Engineer: The target is an FMN-dependent NADH:quinone oxidoreductase from Burkholderiales: MKLLHLTFSPRGENSESTQLSQAIVDQLCNQYSISHITSRDWRLHATSAIDANYATALSSAARSSDEGLSYEGSLEESERLICELEEADMVVIGTPMHNFTVPATLKTWIDLVVRVNRSFTITPSGKVGTLSNKPVYIAIAAGGFFGSEQSRQPDFLTPYLKAILGTIGLHDLRFFSAQGMALDISKVKVQRQKALDRITSIGTEIIESEGT

The starting nanobody, numbered sequentially rather than by antibody convention, is: QVQLQESGGGLVQAGGSLRLSCAASGRTSSIGGMGWFRQAPGKEREFVATINPSGSTAYYTDSVKGRFTISRDNAKNTVYLQMNSLKPDDTAVYYCAALPRGYTYTLNERDYAYWGQGTQVTVSS

Predicted structure:
Amino acid sequence: MKLLHLTFSPRGENSESTQLSQAIVDQLCNQYSISHITSRDWRLHATSAIDANYATALSSAARSSDEGLSYEGSLEESERLICELEEADMVVIGTPMHNFTVPATLKTWIDLVVRVNRSFTITPSGKVGTLSNKPVYIAIAAGGFFGSEQSRQPDFLTPYLKAILGTIGLHDLRFFSAQGMALDISKVKVQRQKALDRITSIGTEIIESEGT
Amino acid sequence: QVQLQESGGGLVQAGGSLRLSCAASGRTSSIGGMGWFRQAPGKEREFVATINPSGSTAYYTDSVKGRFTISRDNAKNTVYLQMNSLKPDDTAVYYCAALPRGYTYTLNERDYAYWGQGTQVTVSS
């Protein structure tokens, strides 16, 4: 099986979200025969601004200019990232929650992989994704609490990811969160352990019928 | 420009050990994770091991698990492959490879941007 691991924290390997996502990768390797893994740290990627060629291609969705369109820069990178996502059997994402939602680096990746007439098409009944559905494991770290009655802040990350990844055909999103990471150490340890406990159950329930 | 120089290859009896070294020089800030590949005569180059930039995460091909250990010394910009319990099937040219910045590790040869010249390892029966 092929695994794609993507991390988006500015703190890299020292971040809670990256460490939590690596724990998911390790659990998947324990449960499945993983022959290929690619791990990208988007903190270390050069910030790819959406360039003029890419913007032109998106705005001209129904139109193709044979002479004015170049598959260089952002468009070439977009194609590489989409191919990488298509080839993967499972995806693991580690991300912090910044300002109630995804960090800039994750938004940049999303803007490069969500592309009209490549990862989704427009039909009379709406947008239809072109990617085959696959498990997407999402590890989230947040300083505060969200998405529960204990919540002190809104969650715009989870519904956004469901909507935008669903647009390209990815509907099996599995969320694992470590919340309250700005609290005292004892509370942080409890929250981290809760997330790890959920991770250790990955793959224990899929043995029965799929045969993978 | 990144340059990779392997050393430590040679002839060894089956069951023996070797330690390969790979020193990175030049624009080492352009490097992400690093790995080892090998190519036996008449075969395609195959993945052996990969290690992330901090050295905290490593992966191995199945045929070397438990016998080979990849490690790194970032102060020296050097990656090592400790090869124990060597078998005649381990005979190959061993290549050090480095990922571009942004890749922390990968098993996929096509992701590696920088390659060394290779060092011969010969395991006699």
């Amino acid at each position: 099986m092929k695994l794609l691991h993507l991390t988006f924290s500015p703190r890299g390997e020292n971040s809670e979200s990256t460490q939590l996502s690596q724990a998911i990768v390790d659990q998947l390797c324990n449960q499945y025969s993983i022959s290929h893994i690619t791990s990208r740290d988007w903190r270390l990627h050069a910030t790819s601004a959406i360039d003029a060629n890419y913007a032109t291609a998106l705005s001209s969705a129904a139109r193709s200019s044979d002479e004015g369109l170049s598959y260089e820069g952002s468009l070439e990178e977009s194609e590489r990232l989409i191919c990488e996502l298509e080839e993967a059997d499972m995806v693991v994402i580690g991300t912090p929650m910044h300002n109630f939602t995804v960090p800039a680096t994750l938004k940049t990746w999303i803007d490069l992989v969500v592309r009209v007439n490549r990862s989704f098409t427009i039909t009379p009944s709406g947008k239809v994704g072109t990617l085959s559905n696959k498990p997407v494991y999402i590890a989230i770290a947040a300083g505060g609490f969200f998405g529960s009655e204990q919540s002190r802040q809104p969650d715009f990350l989870t519904p956004y990811l469901k909507a935008i990844l669903g647009t390209i055909g990815l509907h099996d999103l599995r969320f694992f969160s470590a919340q309250g990471m700005a609290l005292d150490i004892s509370k942080v340890k409890v929250q981290r352990q809760k997330a790890l406990d959920r991770i250790t159950s990955i793959g224990t329930e899929i043995i029965e019928s799929e045969g993978t | 420009q990144v340059q990779l120089q392997e050393s430590g290859g040679g002839l060894v009896q089956a069951g023996g050990s070797l330690r390969l070294s790979c020193a990175a020089s030049g624009r080492t800030s352009s490097i992400g994770g690093m790995g080892w590949f090998r190519q036996a005569p008449g075969k395609e180059r195959e993945f052996v091991a990969t290690i992330n930039p901090s050295g905290s995460t490593a992966y191995y091909t199945d045929s070397v698990k438990g016998r080979f250990t990849i490690s790194r010394d970032n102060a020296k910009n050097t990656v090592y492959l400790q090869m124990n319990s060597l078998k005649p099937d381990d005979t190959a040219v061993y290549y050090c490879a480095a990922l571009p910045r942004g890749y922390t590790y990968t098993l996929n040869e096509r992701d590696y941007a920088y390659w060394g010249q290779g060092t011969q390892v010969t395991v006699s029966s």

Where do they meet?

Analyst: The binder's CDR3 pairs backbone to backbone with the target's His36–Asp41 strand, while CDR2 reaches target Glu13 and Gln22. Every structure and binding verdict here is a computed prediction, not a measurement.

Engineer: True or false: Gly102→Thr in CDR3 strengthens binding.

Analyst: False; predicted binding is essentially unchanged. Threonine keeps the backbone bond to target Asp41 and adds contacts with Arg40 and His45, but binder Leu107 leaves target His36. The start remains the incumbent.

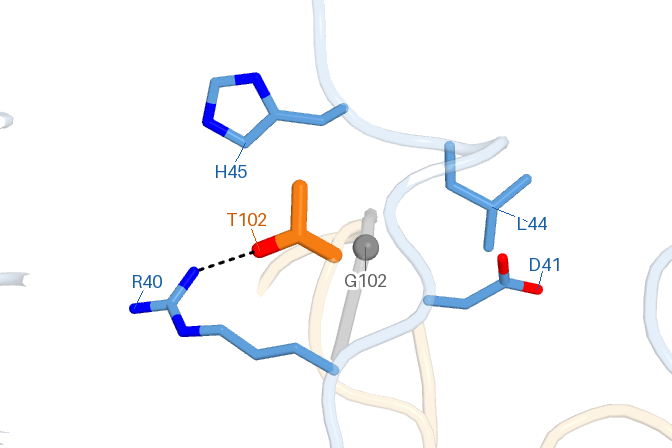
Gly102→Thr, old residue gray and new orange, with target Arg40, Asp41 and His45 in blue. The close-ups each come from a single predicted structure, whose polar contacts are dashed; the text goes by what most predictions agree on, which may be fewer bonds.

Engineer: Rate Gly102→Thr, Leu107→Met and Asn108→Ser together.

Analyst: Beneficial, the predictions say, making a new incumbent. Flexible Met107 rests against target Ile37 as well as His36, while Ser108 gives up a hydrogen bond to target Thr38. Better packing may contribute, but no single edit can be credited.

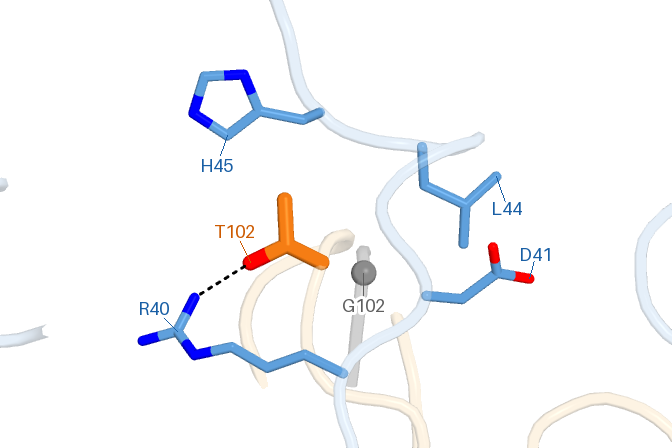
Gly102→Thr with target Arg40, Asp41, Leu44 and His45.

Engineer: With Asn52→Thr, Arg101→Phe and Tyr105→Gly, is binding tightened or loosened?

Analyst: Greatly loosened, by prediction, with no reliable placement of the binder. The original residues met target Glu13, Leu44 and the strand, respectively. Glycine removes a ring and may slacken the paired backbone, though this round cannot apportion blame.

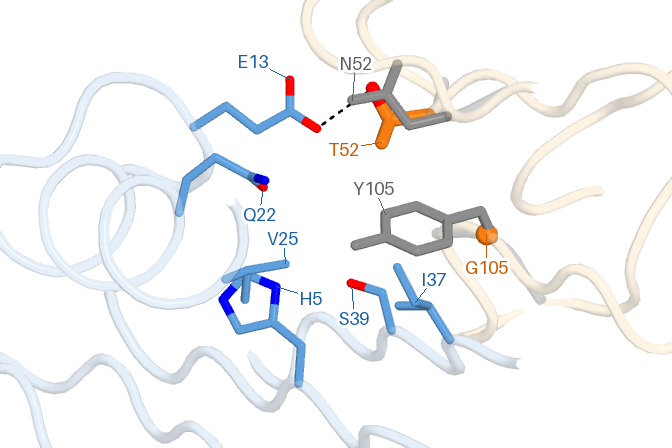
Tyr105→Gly and Asn52→Thr with target His5, Glu13, Gln22 and Ser39.

Engineer: Does Asn52→Ser in CDR2 favour or disfavour binding?

Analyst: It favours predicted binding and joins the incumbent. Serine keeps the hydrogen bond to target Glu13, and binder Ser54 adds one through its backbone. Although some CDR3 bonds go, the shorter side chain may let CDR2 settle around the carboxylate.

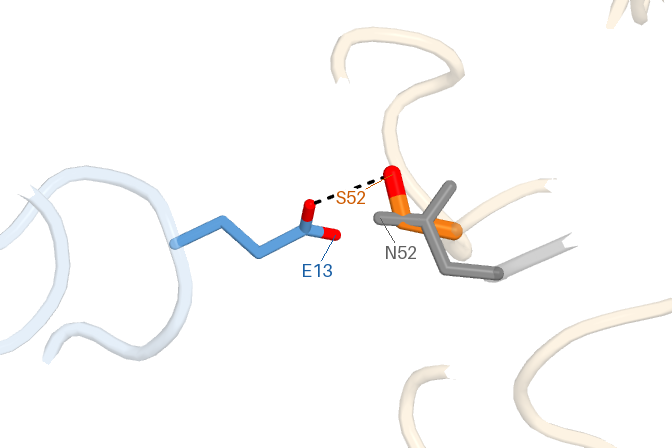
Asn52→Ser with target Glu13.

Engineer: Rate Ser54→Glu: helps, hurts, or neutral?

Analyst: It hurts in the model. A hydrogen-bond donor to target Glu13 becomes a negative charge beside it, and binder Ser52 loses its bond too. Repulsion probably outweighs a new salt bridge to target Arg43.

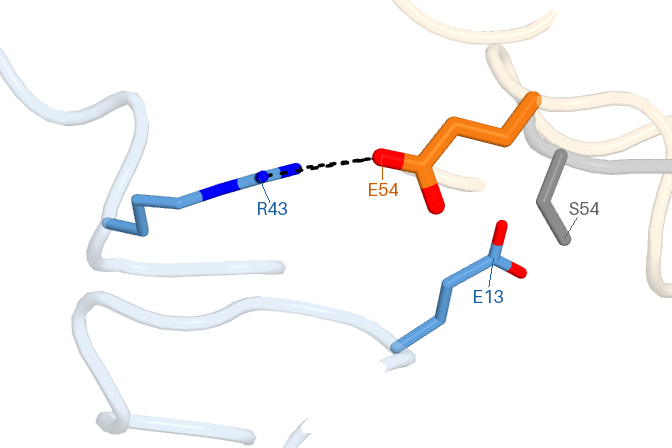
Ser54→Glu with target Glu13 and Arg43.

Engineer: True or false: Tyr59→Val, Thr104→Val and Arg110→Asn strengthen binding.

Analyst: False; computed binding gets weaker. Val104 keeps the strand pairing, but position 59 loses hydrogen bonds to target Gln22 and Asp26, and position 110 its salt bridge to target Glu87. Their separate costs are unresolved.

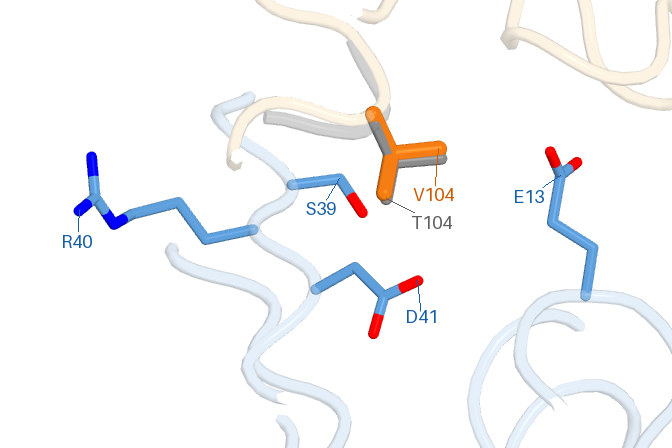
Thr104→Val with target Ser39, Arg40 and Asp41.

Engineer: How does Arg101→Gly in CDR3 rate?

Analyst: Harmful, going by the prediction. Arginine's long side chain leans against target Leu44, which glycine hardly reaches. Lost packing and a floppier loop are plausible causes.

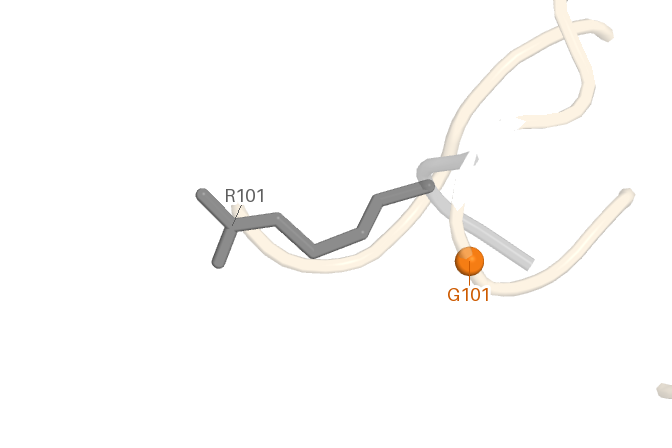
Arg101→Gly, with the old binder overlaid on the new pose.

Engineer: Does Thr106→Ser tighten or loosen binding?

Analyst: It tightens modelled binding and is carried forward. Serine keeps the hydrogen bond to target Thr38 but sheds the packing there and a bond to Ile37's backbone. Binder Asp111 regains its bond to target Thr38. Removing a methyl may ease crowding against the strand.

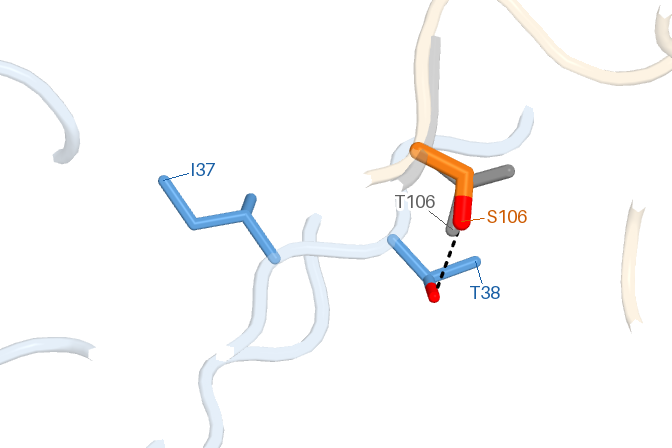
Thr106→Ser with target Ile37 and Thr38.

Engineer: Comment on whether Tyr105→His favours or disfavours binding.

Analyst: It disfavours predicted binding. Tyrosine hydrogen-bonds to target His5 and Gln22 and lies against Ile37 and Ser39. Histidine holds only Ser39, presumably lacking the reach for the others.

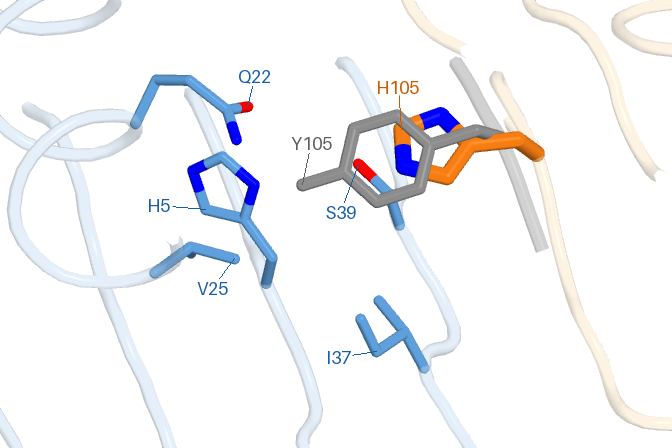
Tyr105→His with target His5, Gln22, Ile37 and Ser39.

Engineer: Ser106→Trp: helps, hurts, or neutral?

Analyst: It is predicted to hurt badly, leaving no trustworthy bound arrangement. Where serine bonds to target Thr38, there is probably no room for an indole ring.

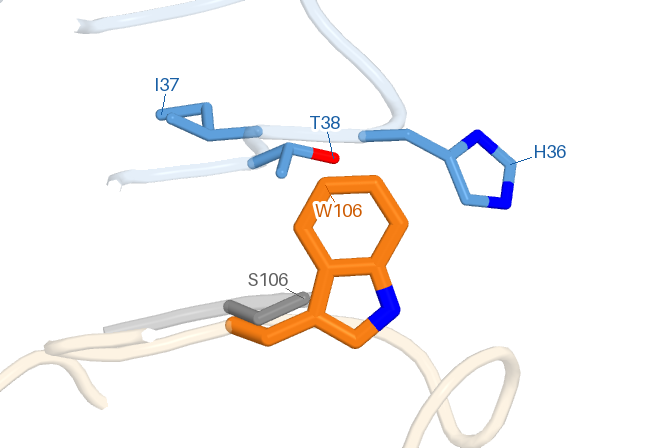
Ser106→Trp with target His36, Ile37 and Thr38.

Engineer: True or false: Arg110→Ser strengthens binding.

Analyst: False; expected binding is about the same, and the incumbent stays. The salt bridge to target Glu87 disappears, so it seems to contribute little, perhaps because water competes for both charges.

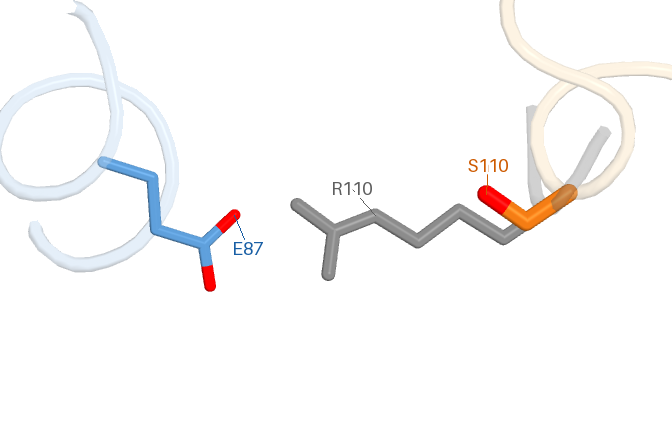
Arg110→Ser with target Glu87.

Engineer: Rate Ile31→Ser in CDR1, Ala58→Pro in CDR2 and Tyr105→His together.

Analyst: Harmful, as modelled. Positions 31 and 58 have no lasting target contact before or after, while histidine again loses target His5, Gln22 and Ile37. Its earlier round suggests it could account for the decline alone.

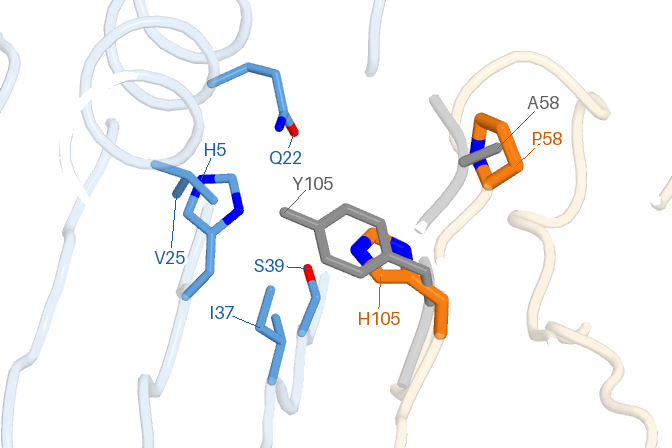
Tyr105→His and Ala58→Pro with target His5, Gln22 and Ile37.

Engineer: With Ser108→Lys, is binding tightened or loosened?

Analyst: Seemingly neither in the prediction, so serine stays. It only grazes the target strand, and lysine settles against His36 there without evident benefit.

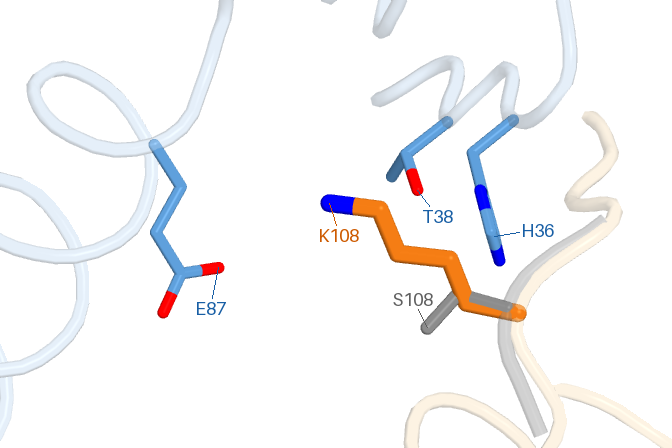
Ser108→Lys with target His36, Thr38 and Glu87.

Engineer: Does Tyr59→Met in CDR2 favour or disfavour binding?

Analyst: It does neither, as computed, and tyrosine stays. Methionine loses the hydrogen bonds to target Gln22 and Asp26 but still covers Ile37, which the earlier valine scarcely reaches. Nonpolar contact may be what counts here.

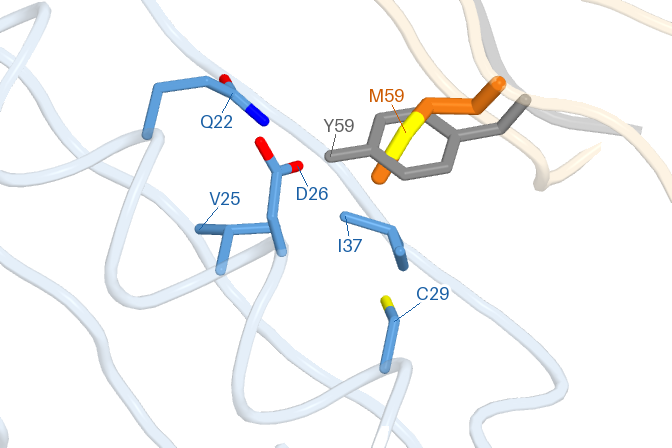
Tyr59→Met with target Gln22, Asp26 and Ile37.

Engineer: Rate Tyr105→Phe: helps, hurts, or neutral?

Analyst: It hurts predicted binding severely. Ring packing and backbone pairing survive, but the hydrogen bonds to target His5 and Gln22 vanish, suggesting the hydroxyl is crucial. The contacts don't explain why histidine costs less.

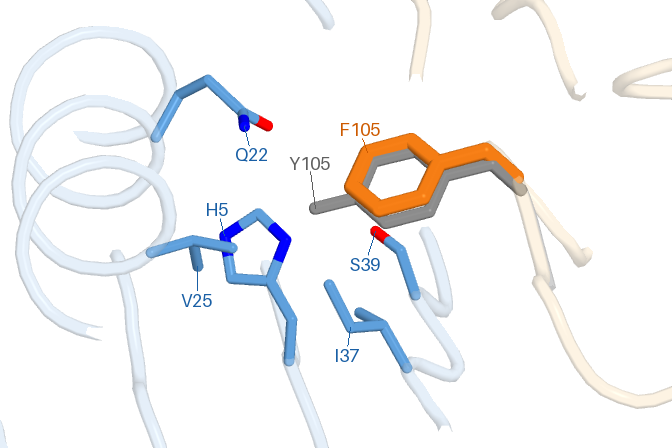
Tyr105→Phe with target His5, Gln22, Ile37 and Ser39.

Engineer: Which design comes out best?

Analyst: The incumbent carrying Asn52→Ser, Gly102→Thr, Thr106→Ser, Leu107→Met and Asn108→Ser, with a confidently modelled interface and far better predicted binding than the start: QVQLQESGGGLVQAGGSLRLSCAASGRTSSIGGMGWFRQAPGKEREFVATISPSGSTAYYTDSVKGRFTISRDNAKNTVYLQMNSLKPDDTAVYYCAALPRTYTYSMSERDYAYWGQGTQVTVSS

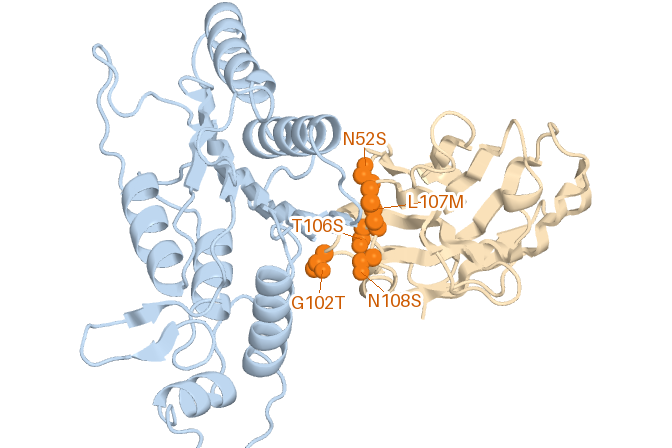
The final complex, target pale blue and binder pale orange, with changed side chains as orange spheres.

Engineer: What does this target want from a binder?

Analyst: The predictions favour a CDR3 whose backbone at 102, 104, 105 and 107 pairs with the target strand. They want tyrosine at 105, its hydroxyl reaching target His5 and Gln22, and a small serine at 106 beside target Thr38. In CDR2, they favour small hydrogen-bond donors at 52, 54 and 56 around target Glu13, and apparently enough length at 59 to cover target Ile37.

Binder positions 108 and 110 look tolerant. The predictions argue against negative charge at 54, glycine at 101, bulk at 106 and every tested replacement for Tyr105.